Client: The target is a bacterial acyl carrier protein: MDKNDVKARVKKVIAQVLNLDEAEIGDNANFVFDLGADSRQSLELVAAFEEEFDIEMDEDKALEVQNVADAVEFIAQYLD

The starting antibody Fv, numbered sequentially along each chain, is: VH: QVQLQESGPGLVKPSQTLSLTCSFSGFSESDSDLSFGWIRQPSGKGLEWLAYISEDGNKAYNPSLKSRLTISKDTSKNQVSLKITSVTAADTAVYFCARVENTYFDYWGQGTLVTVSS VL: DIQMTQSTSSLSASVGDRVTITCRASQRLDVKLAWYQQKPGKAVKLLIYYASKLQSGVPSRFSGSGSGTDYTLTISSLQQEDFATYFCQQGLQAPITFGQGTKLEIK

Consultant: All structures and outcomes here are computed predictions, with no experimental measurement behind them.

Client: Is the light-chain Q27Y variant worse at binding the target than the starting design?

Consultant: No, it is predicted to be about equivalent. Neither glutamine nor tyrosine at this CDR-L1 position gives a reliably placed complex, so the starting design remains the running best.

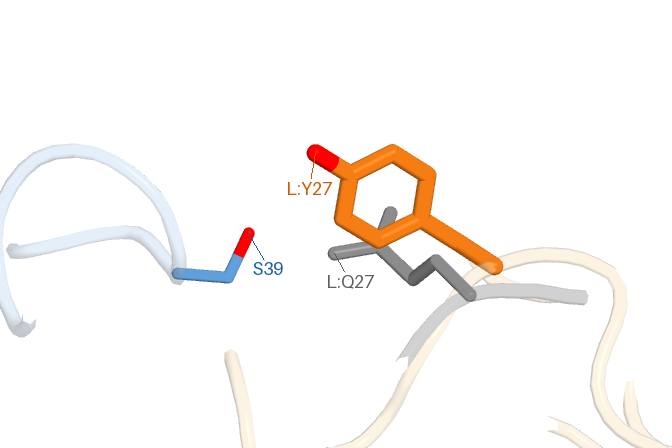
Light-chain Q27Y near target S39, with the old side chain gray, the new one orange and the target blue. In every panel, a dashed line is a polar contact in that particular model; the discussion ignores those that don't recur across predictions.

Client: How does heavy-chain A60V change affinity for the target?

Consultant: The prediction leaves it about unchanged. Valine in CDR-H2 rests against target F33, whereas the alanine version has no dependable pose. That contact brings no clear advantage, and alanine stays.

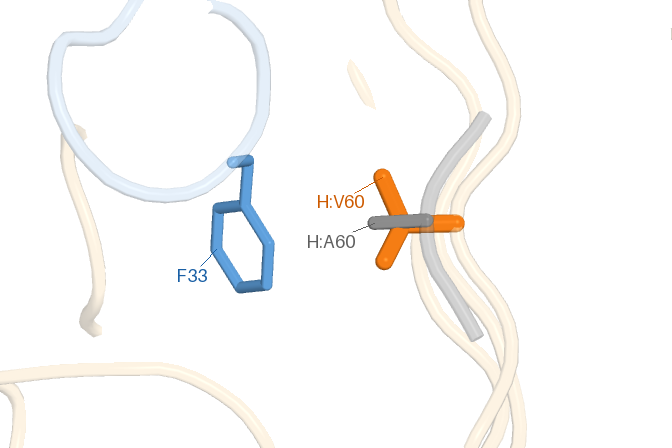
Heavy-chain A60V beside target F33.

Client: Would heavy-chain S54T tighten or loosen the grip on the target?

Consultant: Loosen it, according to the prediction. Threonine adds a methyl branch in CDR-H2, but neither version settles on the target, so contacts cannot explain the loss.

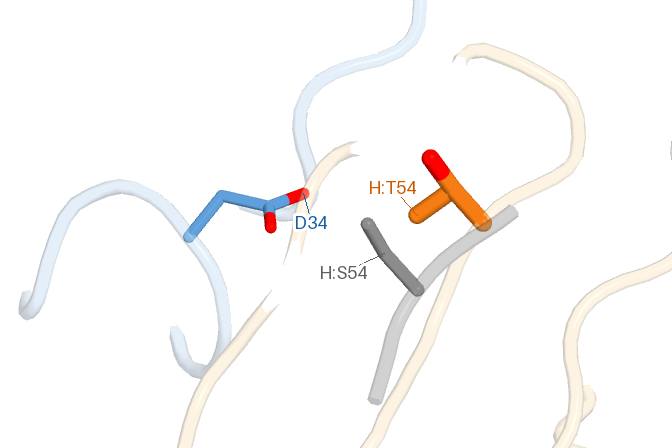
Heavy-chain S54T with target D34.

Client: Is the heavy-chain S54Y variant worse at binding than the running best?

Consultant: Yes, it is predicted to be worse, again with no trustworthy pose. Both replacements are larger than serine, which may mean this position prefers a small side chain.

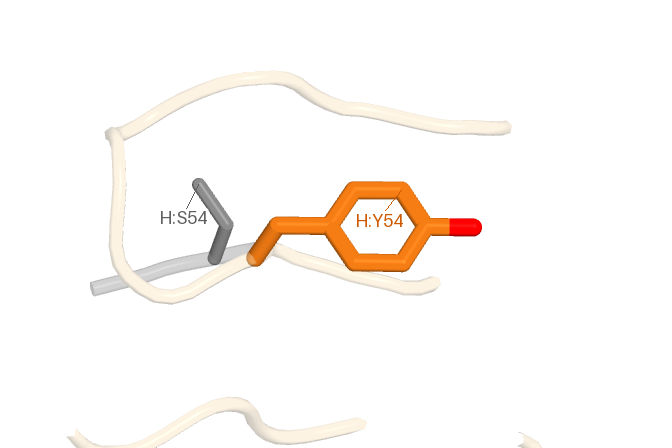
Heavy-chain S54Y, with the old binder laid onto the new pose and no target residue close enough to draw.

Client: What does light-chain L92I do to affinity?

Consultant: It raises the predicted affinity. The previously uncertain complex now has a defined pose, with this CDR-L3 isoleucine against target S39. Isoleucine branches closer to the backbone than leucine, which may steady the loop or fit the surface better. This variant becomes the running best.

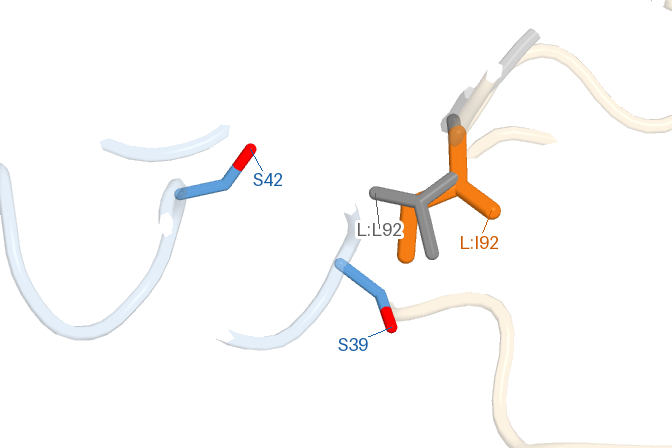
Light-chain L92I with target S39 and S42.

Client: Would heavy-chain N58Y strengthen or weaken the hold?

Consultant: It is expected to weaken it. The CDR-H2 asparagine only grazes target D34, while tyrosine lies against it and hydrogen-bonds to the backbone of target G26. These added contacts do not explain the decline, and asparagine stays.

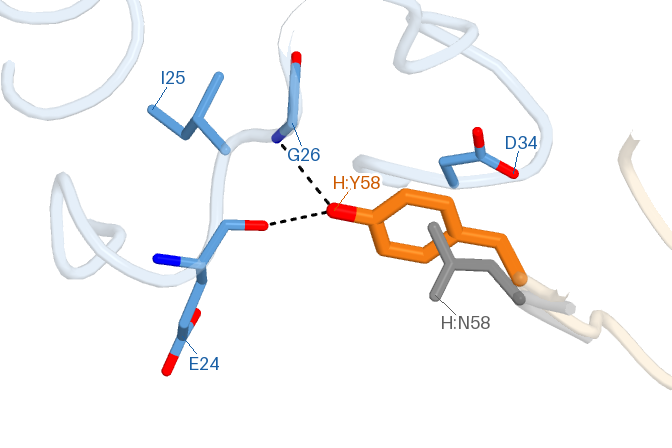
Heavy-chain N58Y with target E24, I25, G26 and D34.

Client: Does the light-chain I96N variant bind less well than the running best?

Consultant: Yes, far less well in the prediction. Isoleucine in CDR-L3 presses against target F33, and with asparagine the pose becomes uncertain. A polar amide is probably a poor replacement for hydrocarbon beside that aromatic ring.

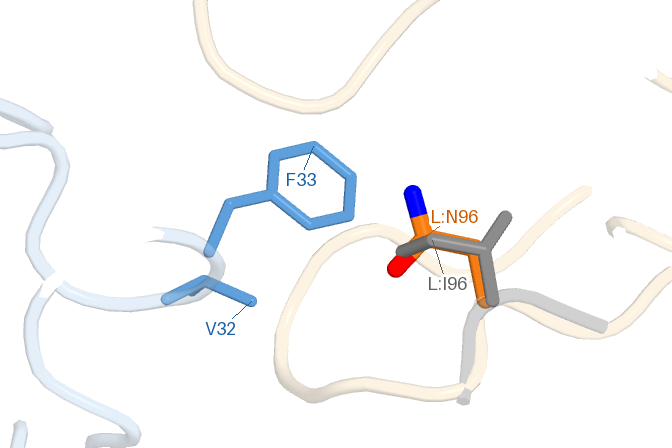
Light-chain I96N with target V32 and F33.

Client: How does heavy-chain Y52T change affinity?

Consultant: It sharply lowers the computed affinity. This CDR-H2 tyrosine also meets target F33, and the threonine variant has no reliable placement. Threonine retains a hydroxyl but presumably lacks the ring's reach and broad surface.

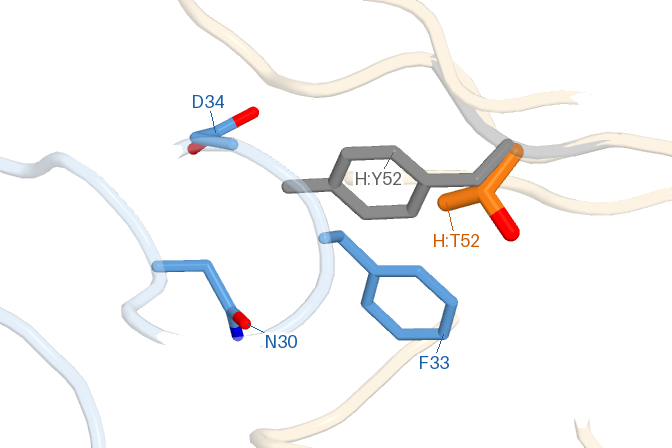
Heavy-chain Y52T laid onto the earlier design's pose, with target N30, F33 and D34.

Client: Would heavy-chain A60Y tighten or loosen the grip?

Consultant: Loosen it greatly, as modelled. Alanine sits against target F33, and tyrosine leaves the complex unsettled. Since valine is tolerated in the starting design, there may be room for a small side chain but not a ring.

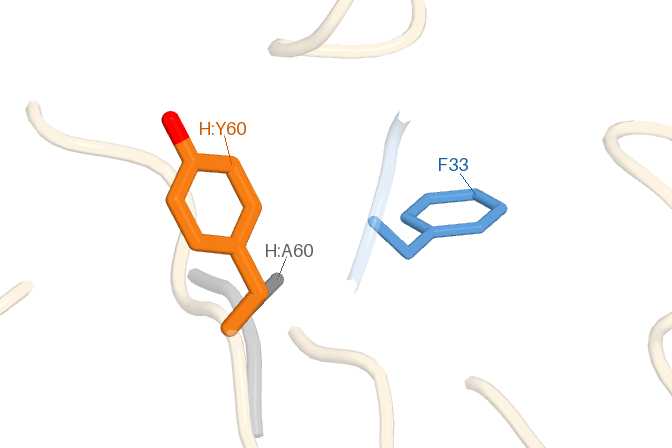
Heavy-chain A60Y beside target F33.

Client: Is the heavy-chain Y52I variant a poorer binder than the running best?

Consultant: Yes, it is predicted to be much poorer. The tyrosine's contact with target F33 again gives way to an uncertain pose. Together with the threonine result, this suggests that tyrosine's size and flat shape matter beyond simple hydrophobicity.

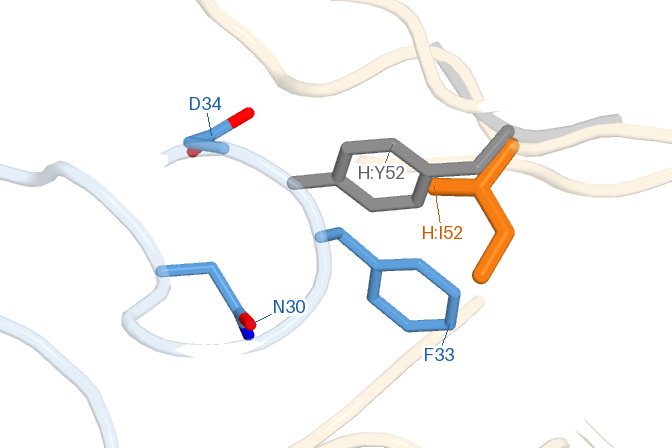
Heavy-chain Y52I laid onto the earlier design's pose, with target N30, F33 and D34.

Client: How does light-chain V31I affect affinity?

Consultant: It raises the predicted affinity substantially. Valine in CDR-L1 has no consistent target contact, whereas isoleucine, one carbon larger, reaches target L63. Elsewhere, heavy-chain Y52 gains a hydrogen bond to target D34, and light-chain Y50 touches and hydrogen-bonds to target Q66, while light-chain K32 loses its packing against target L63. The new hydrophobic pairing plausibly seats the whole binder better. This substitution joins light-chain L92I in the running best.

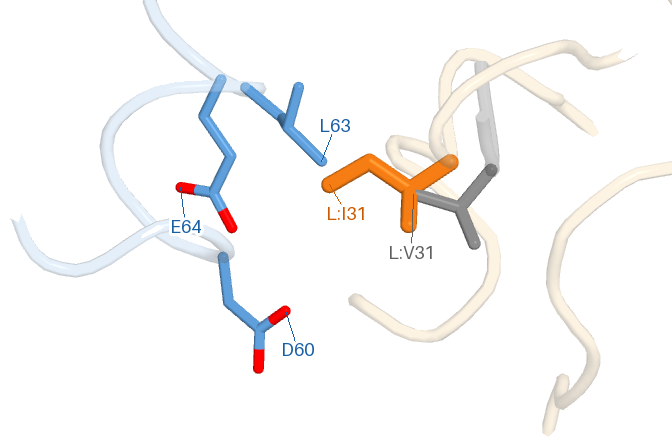
Light-chain V31I with target D60, L63 and E64.

Client: Would light-chain I31K make the grip tighter or looser?

Consultant: Much looser, by prediction. Lysine trades the packing against target L63 for a salt bridge to target D60. Heavy-chain Y52 lets go of target D34, and heavy-chain N102 loses its hydrogen bond to target N67, although heavy-chain N58 and light-chain K32 pick up target D34 and L63, respectively. Charged groups give up favorable hydration to pair, so the bridge may not repay the lost hydrophobic contact. Isoleucine stays.

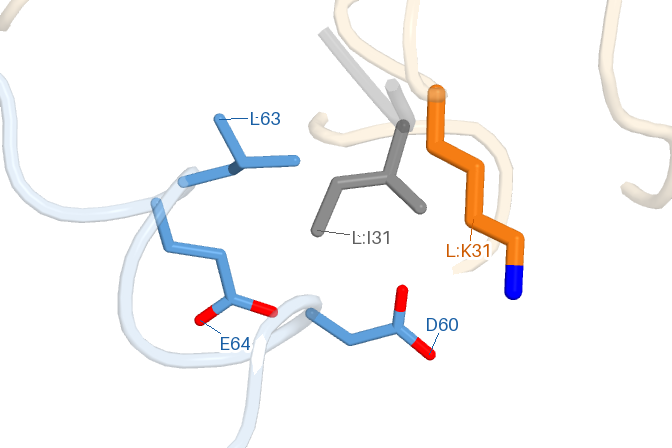
Light-chain I31K with target D60, L63 and E64.

Client: Is the light-chain D30S variant worse at binding than the running best?

Consultant: Yes, its predicted binding is far worse. Both side chains touch target L63 from CDR-L1, so the local contact does not explain it. The contacts elsewhere shift just as with light-chain I31K, including loss of the bond between heavy-chain N102 and target N67. Aspartate may help hold the loop in a shape that suits the wider interface.

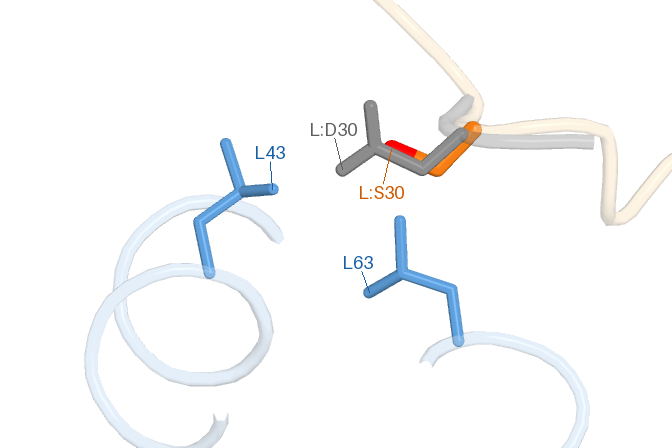
Light-chain D30S with target L43 and L63.

Client: How does light-chain K32Y change affinity?

Consultant: It is expected to raise it. Like lysine, tyrosine in CDR-L1 hydrogen-bonds to the backbone of target L63 and touches target Q66, but it also lies against that leucine. Light-chain I92 gains contact with target L43 and a backbone hydrogen bond to target S42. Heavy-chain N58 replaces heavy-chain Y52 against target D34, and light-chain Y50 loses its packing with target Q66. The ring probably suits this partly hydrophobic patch better than a flexible, charged side chain. This variant becomes the running best.

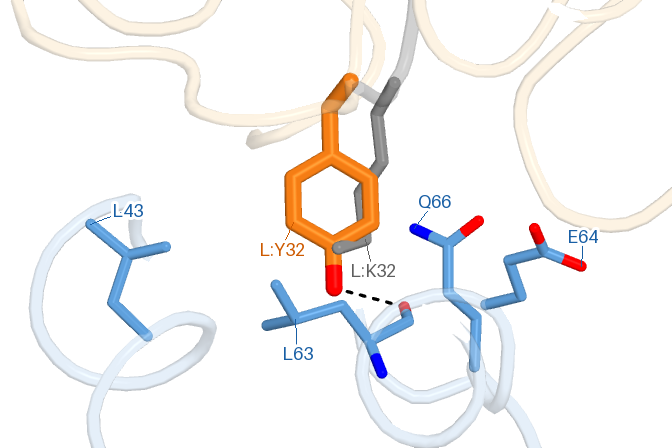
Light-chain K32Y with target L43, L63, E64 and Q66.

Client: Would light-chain R28L tighten or loosen the grip?

Consultant: Likely neither, the prediction suggests. Arginine and leucine at this CDR-L1 position both merely brush target S39, which may be why their different chemistry matters little. Arginine stays.

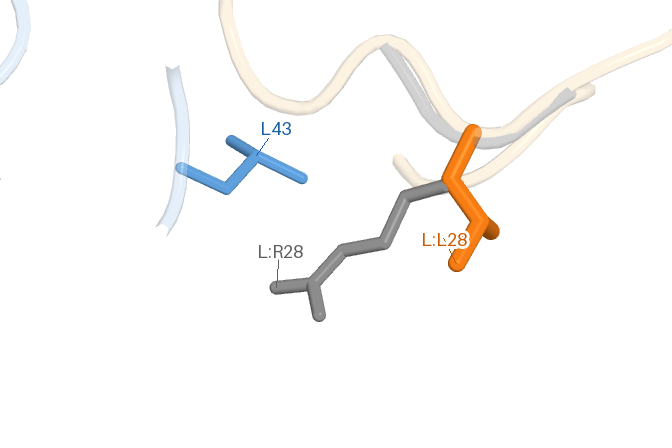
Light-chain R28L with target L43.

Client: Which design is best overall?

Consultant: The light-chain V31I/K32Y/L92I variant, which has a confidently modelled interface and is predicted to bind far better than the start: VH: QVQLQESGPGLVKPSQTLSLTCSFSGFSESDSDLSFGWIRQPSGKGLEWLAYISEDGNKAYNPSLKSRLTISKDTSKNQVSLKITSVTAADTAVYFCARVENTYFDYWGQGTLVTVSS VL: DIQMTQSTSSLSASVGDRVTITCRASQRLDIYLAWYQQKPGKAVKLLIYYASKLQSGVPSRFSGSGSGTDYTLTISSLQQEDFATYFCQQGIQAPITFGQGTKLEIK

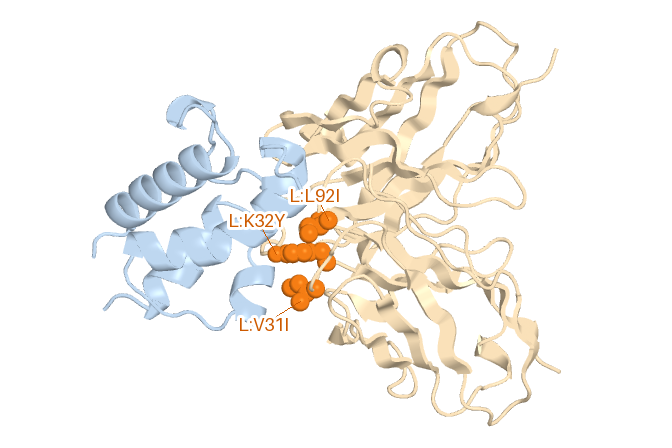
The whole final complex, with the target pale blue, the binder pale orange and light-chain V31I/K32Y/L92I as orange spheres.

Client: What does this target want from a binder?

Consultant: The predictions favor a snug hydrophobic pocket around target F33, formed by heavy-chain W49, Y52, A60, V100 and T103 with light-chain I96. It appears to need a ring at heavy-chain 52, a small residue at heavy-chain 60 and a nonpolar one at light-chain 96.

They also favor covering target L63 with isoleucine at light-chain 31 and tyrosine at light-chain 32, and placing isoleucine at light-chain 92 against target S39, S42 and L43.

Polar contacts complete the modelled interface, though most are not tested by substitution. Target Q66 hydrogen-bonds with heavy-chain T103, light-chain Y50 and the light-chain G91 backbone, target N67 with heavy-chain N102, and target S39 with light-chain Q27 and Q93. Light-chain K53 forms a salt bridge with target E64.

The predictions argue for keeping light-chain D30, avoiding extra bulk at heavy-chain 54 and 58, and resisting a trade of hydrophobic packing for a charge pair at light-chain 31, even on this acidic target.